# Designing an antibody Fv against a BolA-like protein

The target is a BolA-like protein from Betaproteobacteria: MKPTPEALLQRLKQHFPDAHITVQDDSHHHRGHAGAAGGAGHFAVTLVSPVFAGLPTVRRHRLVYDAVADWMPHRIHALSIRAEVPGN

The starting Fv, with its heavy chain (HC) and light chain (LC) each numbered sequentially: VH: EVQLVQSGAEVKKPGESLKISCKGSGYISDDSYDGWVRQMPGKGLEWMGIIFYYDSDTRYSPSFQGQVTISADKSISTAYLQWSSLKASDTAMYYCARSDYSEDGIELEIWGQGTMVTVSS VL: DIQMTQSPSTLSASVGDRVTITCRASQSIANYLAWYQQRPGKAPKLLIYKISNLQSGVPSRFSGSGSGTEFTLTISSLQPDDFATYYCQHVDFLLGAFTFGQGTKVEIK

The two are predicted to dock like this:
């Protein structure tokens, strides 16, 4: 029972209220093993937030994973993250 | 260009401790990590764990959790693999590998030459 | 953890042959799939990352493809230096885990 893109967006907004967030459901691209009903919960997310300033990429990704940790691995199987700081 | 040089081959007895090293010649970024990989004689590659240099965050394969300790010293670009009490079944080649974590993926880009560890009575 | 299974385990081929090696994941995975070459007595060498990107310095006869649960490494025209063992690897960002396939040995026919 993967979350909807809207549910994921709302969860991320709760944890990153100052972020610009986009969510893409990639689950249909990753179907192909036994037991996958309608695709696993595979999502691509982009977050642009000042909270990432001064953090290495691995720490930015951990902040995002922590926001949805209770959905891993059963509801979200894979999460591709872009985590950027606003500006140039 | 980064090169990884591992400590020399070891011949040990069961019950002895051991710490082997992996030293790089190049720059360590905030996203750099080292992985350790075991290869038993005639067998395939098994990942053991990784350590990120930024904060020493360490993740172990379930098969190796509690069996070894991975550590690092960023100031000298060096990672370590350590046993408190070796077993004969620890006889293997041990590789370190280094790369940077990125949005495009993680892979083991640069490999050390390997350290052969032989544990026998 | 996700298991990676390679086929065949051993493959006999001649110089000039087209060789295809398959890696199957126990669950659908994203695009973090790599291929490594290990020549006898040598350390592994990264060939391909993110399914299909050729690592710098790797000959263009190597290519990767696939998605979901099935991935392939292809050598378009086998060369003498290509007789080696090849491993696929999946990376799990959440767990920081790196899972290797069991390997495919390419031998001279």
């Amino acid at each position: 029972m993967k979350p909807t893109p809207e549910a994921l967006l709302q969860r991320l907004k709760q944890h990153f209220p100052d972020a610009h967030i986009t969510v893409q459901d990639d689950s249909h691209h990753h179907r192909g093993h036994a037991g996958a009903a309608g695709g696993a919960g595979h999502f691509a997310v982009t977050l642009v937030s000042p909270v990432f300033a001064g953090l290495p990429t691995v720490r930015r990704h951990r902040l995002v994973y922590d926001a949805v940790a209770d959905w891993m691995p059963h509801r979200i199987h894979a999460l591709s993250i872009r985590a950027e700081v606003p500006g140039n | 260009e980064v090169q990884l040089v591992q400590s020399g081959a070891e011949v040990k007895k069961p019950g002895e401790s051991l710490k082997i090293s992996c030293k790089g010649s190049g720059y360590i970024s905030d996203d750099s990590y080292d992985g350790w990989v075991r290869q038993m004689p005639g067998k395939g590659l098994e990942w053991m764990g990784i350590i990120f240099y930024y904060d020493s965050d360490t993740r172990y394969s379930p098969s190796f959790q509690g069996q070894v300790t991975i550590s690092a010293d960023k100031s000298i670009s060096t990672a370590y693999l350590q046993w408190s009490s070796l077993k004969a079944s620890d006889t293997a080649m041990y590789y370190c590998a280094r790369s940077d974590y990125s949005e495009d993926g993680i892979e083991l880009e640069i490999w050390g030459q390997g350290t052969m560890v032989t544990v026998s009575s | 953890d996700i298991q990676m299974t390679q086929s065949p385990s051993t493959l006999s081929a001649s110089v000039g042959d087209r060789v295809t090696i398959t890696c199957r994941a126990s669950q659908s995975i994203a695009n973090y799939l790599a291929w490594y070459q290990q020549r006898p007595g040598k350390a592994p060498k990264l060939l391909i990352y993110k399914i299909s990107n050729l690592q710098s310095g790797v000959p263009s006869r190597f290519s990767g493809s696939g998605s979901g649960t099935e991935f392939t490494l292809t050598i378009s025209s086998l060369q003498p230096d290509d007789f080696a063992t090849y491993y696929c690897q999946h990376v799990d960002f959440l767990l920081g885990a790196f899972t290797f396939g069991q390997g495919t040995k390419v031998e001279i026919k």

All structures and binding effects here are computed predictions, not measurements.

## 1. HC D55S and LC F93L

HC Asp55 forms a salt bridge with target Arg59, while LC Phe93 has no steady contact. For this mutant, binding probably deteriorates. No reliable pose emerges. Losing the charge pair is a plausible cause, but the changes are not separated. The starting design remains the parent sequence.

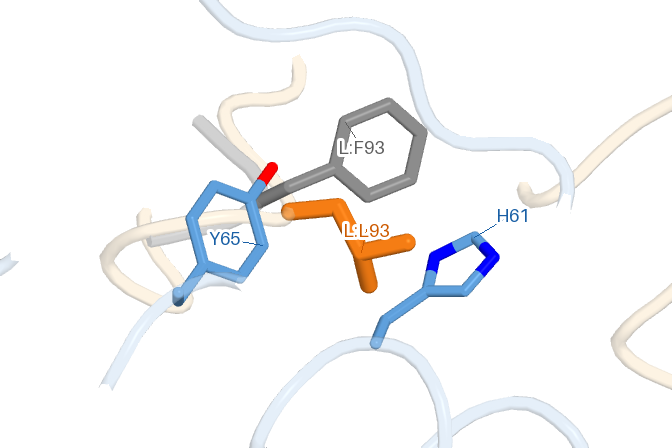
LC F93L overlaid on the parent pose near target His61 and Tyr65, with the old side chain gray, the new one orange and target residues blue. Dashes in these pictures mark polar contacts in a single prediction; some don't hold up in repeat predictions, and the text doesn't count them.

## 2. LC Q27S and S28R

In CDR-L1, Gln27 makes no lasting contact, and the Ser28 backbone hydrogen-bonds to target His77. What these changes do, basically, is leave predicted binding as it was. Arg28 keeps that bond, adds one to the target His30 backbone, and lies against target His30, Arg31 and Gly35. Ser27 grazes His77. The extra contacts bring no clear gain, and neither change is kept.

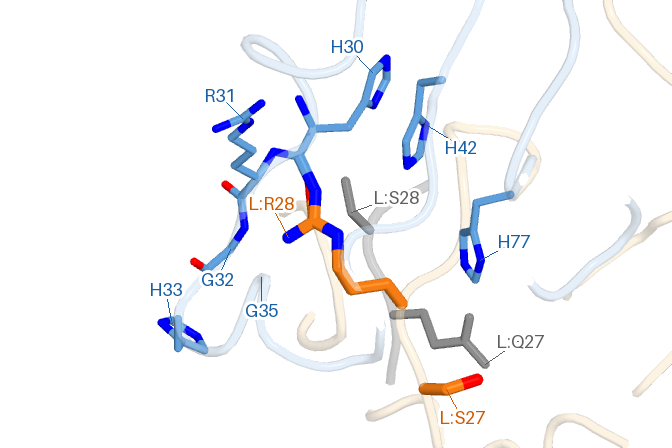
LC Q27S and S28R near target His30, Arg31, Gly35 and His77.

## 3. HC E103D and LC L94Y

HC Glu103 pairs with target Arg82, and LC Leu94 rests against target Tyr65 and Met72. Modelled binding after these changes improves. The shorter Asp103 hydrogen-bonds to target His61, while Tyr94 packs against target Arg62 and Tyr65 and hydrogen-bonds to Asp66. Either change may improve the fit along this helix. The mutant becomes the parent sequence.

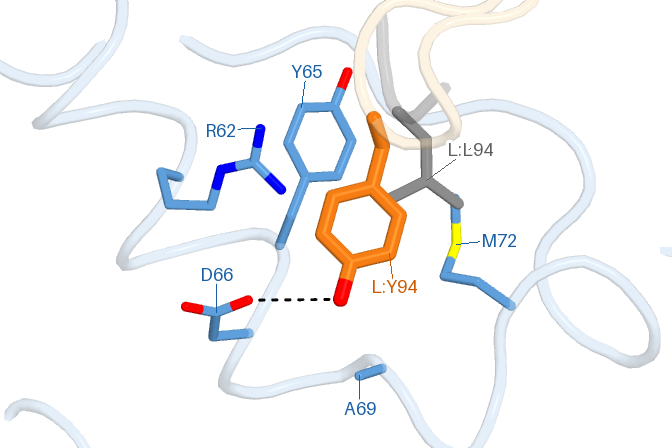
LC L94Y beside target Arg62, Tyr65 and Asp66.

## 4. HC D57E and LC Y94F

HC Asp57 forms a salt bridge with target Arg62, and LC Tyr94 has the contacts just described. Here is what the pair does: it keeps predicted affinity about the same. Glu57 preserves the bridge. Phe94 loses the bond to Asp66 but packs against target Val58, His61, Arg62 and Tyr65, while LC Phe93 and Leu95 gain packing. The hydroxyl seems dispensable, at least with this compensation. The parent sequence stays.

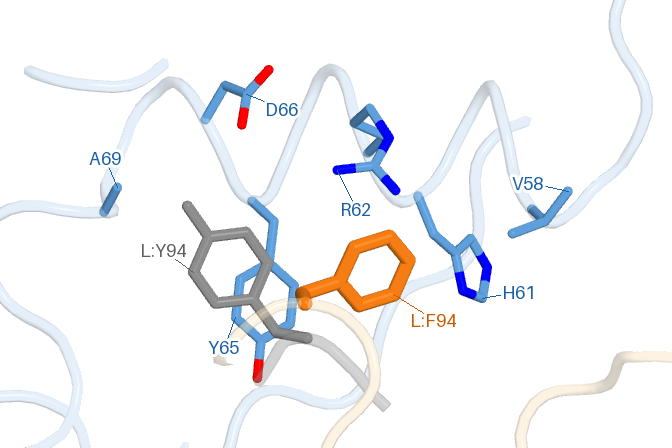
LC Y94F among target Val58, His61, Arg62 and Tyr65.

## 5. HC D55F and LC A30H

In the current parent, HC Asp55 only brushes target Arg59, and LC Ala30 lightly touches target His42 and Ala78. These substitutions are predicted to weaken binding greatly. The complex cannot be modelled with confidence. Both add bulk and one removes an acid near an arginine, so crowding or lost attraction could be responsible. Both are discarded.

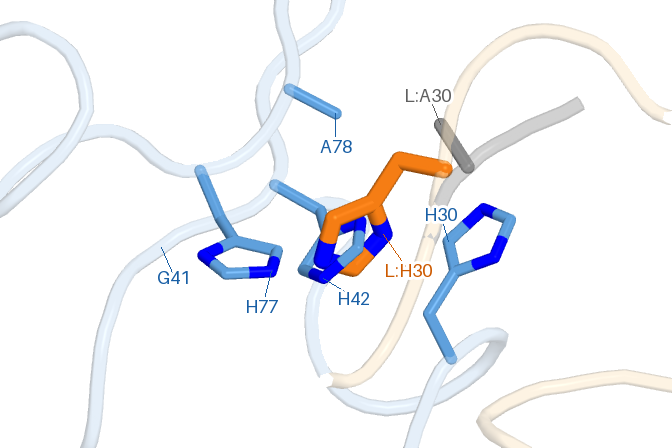
LC A30H overlaid on the parent pose near target His42 and Ala78.

## 6. HC D55P and Y101F

Asp55 sits at the edge of target Arg59. Tyr101, in CDR-H3, packs against target Thr57, Val58 and His61 and hydrogen-bonds to His61. For this mutant, binding probably deteriorates sharply. No dependable pose is found. Proline removes the charge and constrains the backbone, while phenylalanine lacks the hydroxyl, and either could matter. The parent sequence is retained.

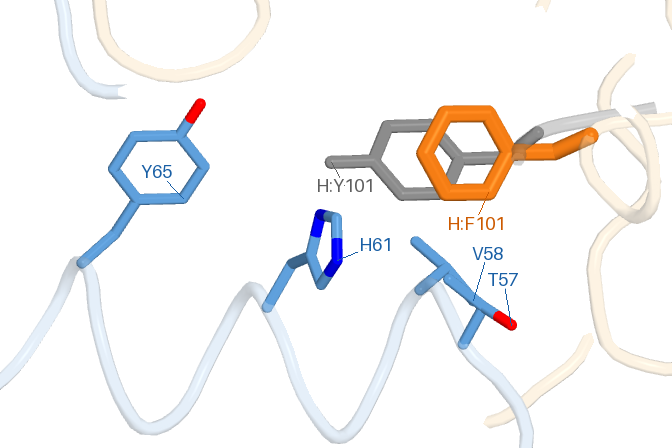
HC Y101F overlaid on the parent pose at target Thr57, Val58 and His61.

## 7. HC Y101T and S102L

Tyr101 lies against the target helix, and its neighbor Ser102 grazes target Thr57. What these changes do is greatly reduce predicted binding. The binder's placement becomes uncertain. Threonine is probably too short to replace the ring or reach His61, though the larger Leu102 may also interfere. Neither is carried forward.

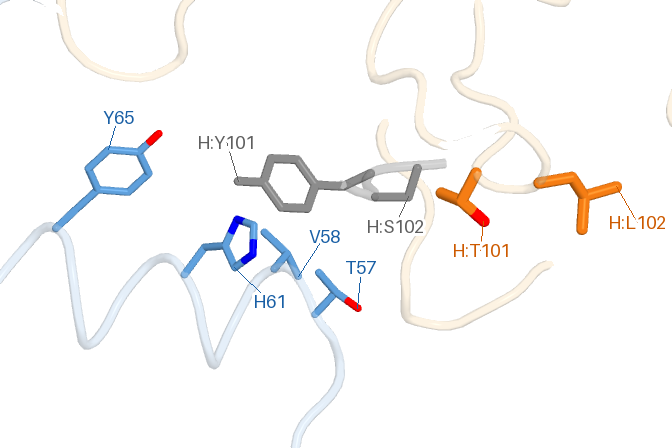
HC Y101T and S102L overlaid on the parent pose near target Thr57, Val58 and His61.

## 8. HC F52Y and R59D

HC Phe52 packs against target Val58, and HC Arg59 sits close to the like-charged target Arg62. Modelled binding after these changes is far poorer, with no trustworthy pose. Charge reversal looks helpful on paper, so the contacts offer no simple explanation. A new hydroxyl may be poorly accommodated beside Val58, or HC Arg59 may support its own loop. The parent sequence stands.

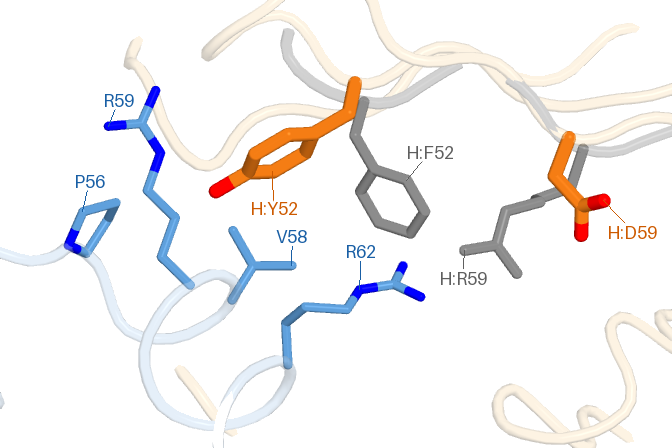
HC F52Y and R59D overlaid on the parent pose near target Val58 and Arg62.

## 9. LC N31K and G96L

Neither Asn31 nor Gly96 touches the target consistently. Here is what the pair does: it raises predicted affinity. Lys31 still makes no steady contact, but Leu96 packs against target Arg62, which also hydrogen-bonds to the backbones of LC Phe93 and Tyr94. HC Asp103 gains a salt bridge with target Arg82, while the HC Asp57–Arg62 bridge and the LC Tyr94–Asp66 bond disappear. A closer fit of CDR-L3 around Arg62 may explain the gain, though Leu96 is not tested alone. This is the new parent sequence.

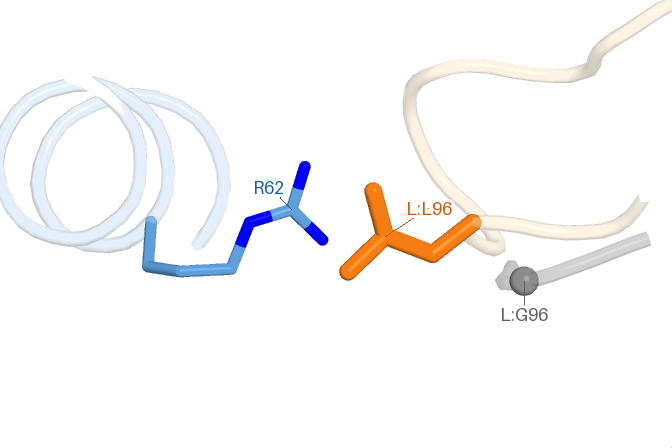
LC G96L beside target Arg62.

## 10. HC Y101F and D103S

Tyr101 and Asp103 both hydrogen-bond to target His61, and Asp103 also pairs with target Arg82. These substitutions are expected to weaken binding severely. Phe101 keeps the ring's packing, but Ser103 only skims target Thr57, His61 and Ile81. Both bonds to His61 and the Asp103 salt bridge vanish, as do the LC Phe93 and Leu96 contacts with Arg62. Packing alone seems insufficient here, and the mutant is dropped.

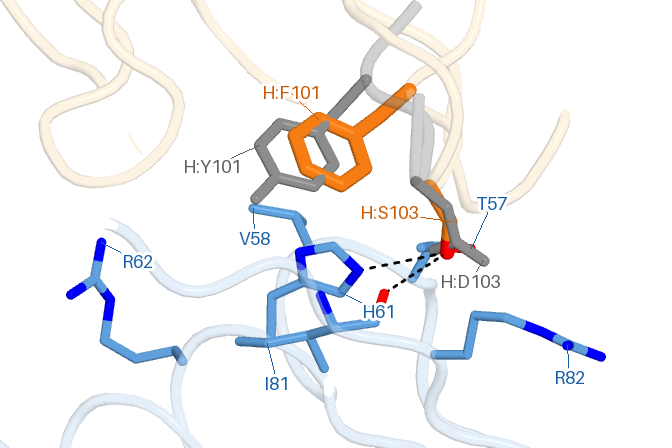
HC Y101F and D103S near target Thr57, His61, Ile81 and Arg82.

## 11. HC Y101I and D104S

Tyr101 contacts target Thr57, Val58 and His61, while Asp104 forms another salt bridge with target Arg82. For this mutant, binding probably deteriorates steeply. No convincing pose remains. Isoleucine offers neither ring nor hydroxyl, and serine has no charge, so the loop likely loses its hold on both helix and strand. The parent sequence is unchanged.

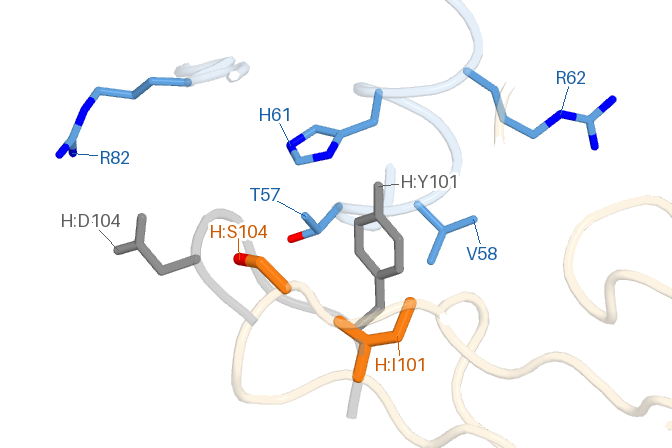
HC Y101I and D104S near target Val58, His61 and Arg82.

## 12. LC Y94L and L96S

Tyr94 packs against target Tyr65 and Met72, and its backbone bonds to target Arg62, which Leu96 also touches. What these changes do is reduce predicted binding. The pose shifts: Leu94 keeps only the backbone bond, and Ser96 loses contact. LC Phe93 trades its Arg62 bond for packing on Met72, and HC Asp103 loses its polar links to His61 and Arg82. The larger CDR-L3 side chains may therefore help position both chains, and they stay.

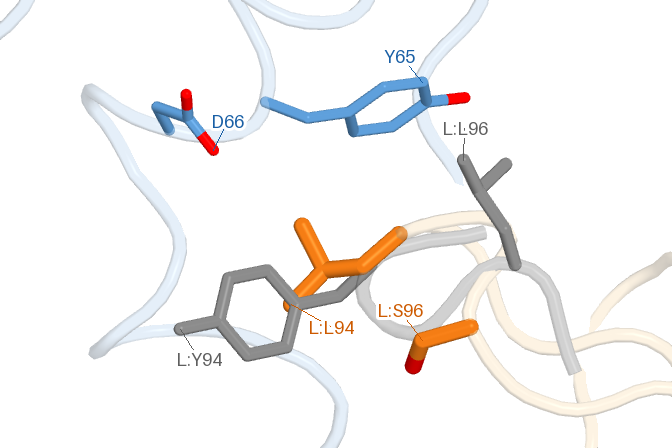
LC Y94L and L96S near target Tyr65 and Asp66, with the parent overlaid on the new pose.

## 13. HC D103H and D104N

Both aspartates pair with target Arg82, and Asp103 also bonds to target His61. Modelled binding after these changes deteriorates. Neither new residue holds a steady contact, although LC Tyr94 gains packing on target Ala69. Largely neutral polar groups apparently cannot replace the acids here, so the parent sequence remains.

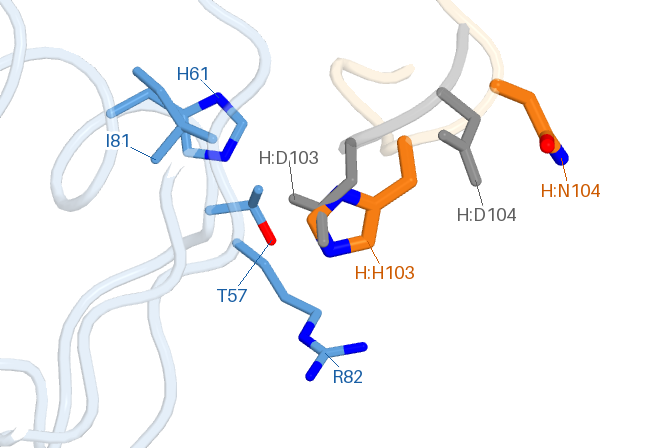
HC D103H and D104N near target His61 and Arg82.

## 14. HC Y54F and D57R

HC Tyr54 packs against target Pro56 and Arg59, while HC Asp57 now has no steady partner. Here is what the pair does: it lowers predicted affinity greatly. The model settles on no clear pose. A positive charge near target Arg59 and Arg62 is probably repelled, though the lost hydroxyl may contribute. Both changes are set aside.

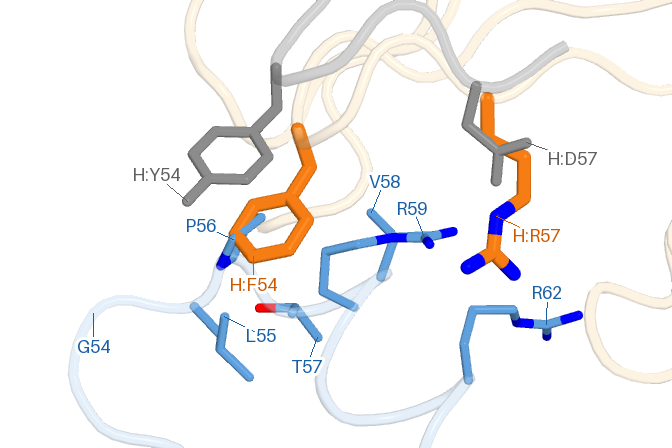
HC Y54F and D57R overlaid on the parent pose near target Pro56, Arg59 and Arg62.

## 15. HC Y33F and LC F93L

HC Tyr33 has no lasting target contact, and LC Phe93 bonds to target Arg62 through its backbone. These substitutions are predicted to strengthen binding. Phe33 makes no steady contact, Leu93 only brushes target Arg62 and Tyr65, and HC Asp31 loses its packing on target Thr57 and its bond to the Val58 backbone. The contacts do not explain the gain. The return of F93L does point to D55S as the liability in mutant 1, although the backgrounds differ. This becomes the parent sequence.

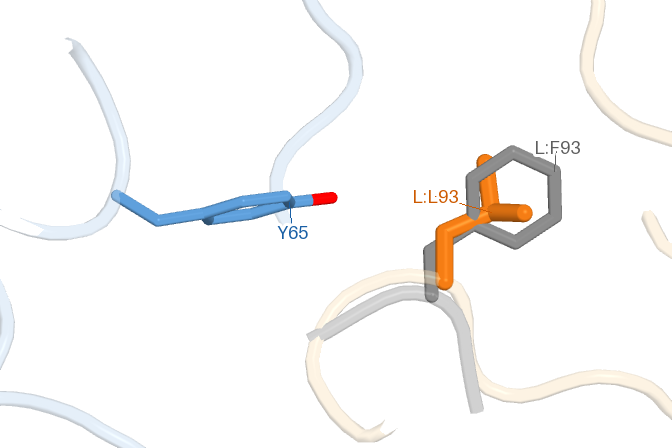
LC F93L beside target Tyr65.

## 16. HC I28L and LC A30S

HC Ile28 has no steady contact, and LC Ala30 grazes target His30, His42 and Ala78. For this mutant, binding probably persists unchanged. Both new residues behave like the old ones, as might be expected of conservative changes at the periphery, and LC Thr69 gains packing on target His33. Neither change is adopted.

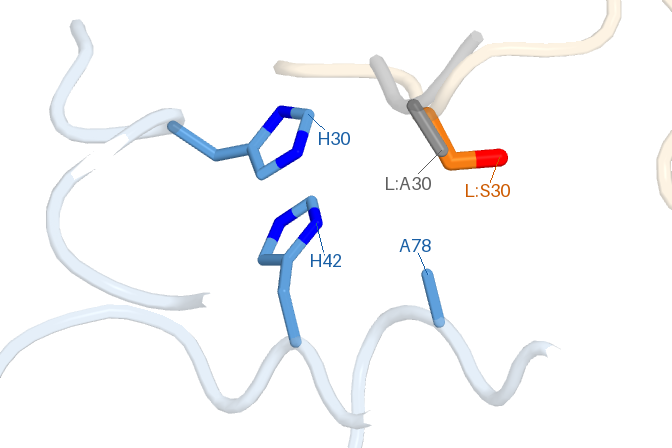
LC A30S near target His30, His42 and Ala78.

## What the predictions favor

The best design is mutant 15, carrying HC Y33F and E103D with LC N31K, F93L, L94Y and G96L. It is predicted to bind far better than the starting Fv, with moderate confidence in the interface.

Its sequence is: VH: EVQLVQSGAEVKKPGESLKISCKGSGYISDDSFDGWVRQMPGKGLEWMGIIFYYDSDTRYSPSFQGQVTISADKSISTAYLQWSSLKASDTAMYYCARSDYSDDGIELEIWGQGTMVTVSS VL: DIQMTQSPSTLSASVGDRVTITCRASQSIAKYLAWYQQRPGKAPKLLIYKISNLQSGVPSRFSGSGSGTEFTLTISSLQPDDFATYYCQHVDLYLLAFTFGQGTKVEIK

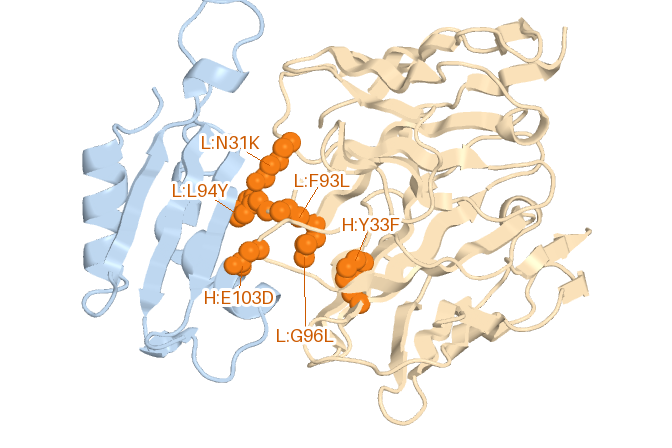
The final complex, with the target pale blue, the binder pale orange and changed side chains as orange spheres.

The modelled interface centers on the target helix from Thr57 to Tyr65. HC Asp31 hydrogen-bonds to Thr57, HC Phe52 covers Val58, and HC Tyr54 rests on the preceding Pro56. HC Tyr101 and Asp103 both bond to His61, while LC Tyr94 packs against Tyr65 and Met72.

The predictions favor tyrosine at HC 101, an aromatic ring at LC 94 and leucine at LC 96. They also favor acids facing the target's arginines: HC Asp55 at Arg59, and HC Asp103 and Asp104 toward Arg82. Every mutant replacing HC Asp55 or Tyr101 fares worse, though always alongside a second change.

They argue against removing those acids, adding positive charge at HC 57, or shrinking LC 94 and 96 together. Extra CDR-L1 contacts around target His30 bring no clear predicted benefit.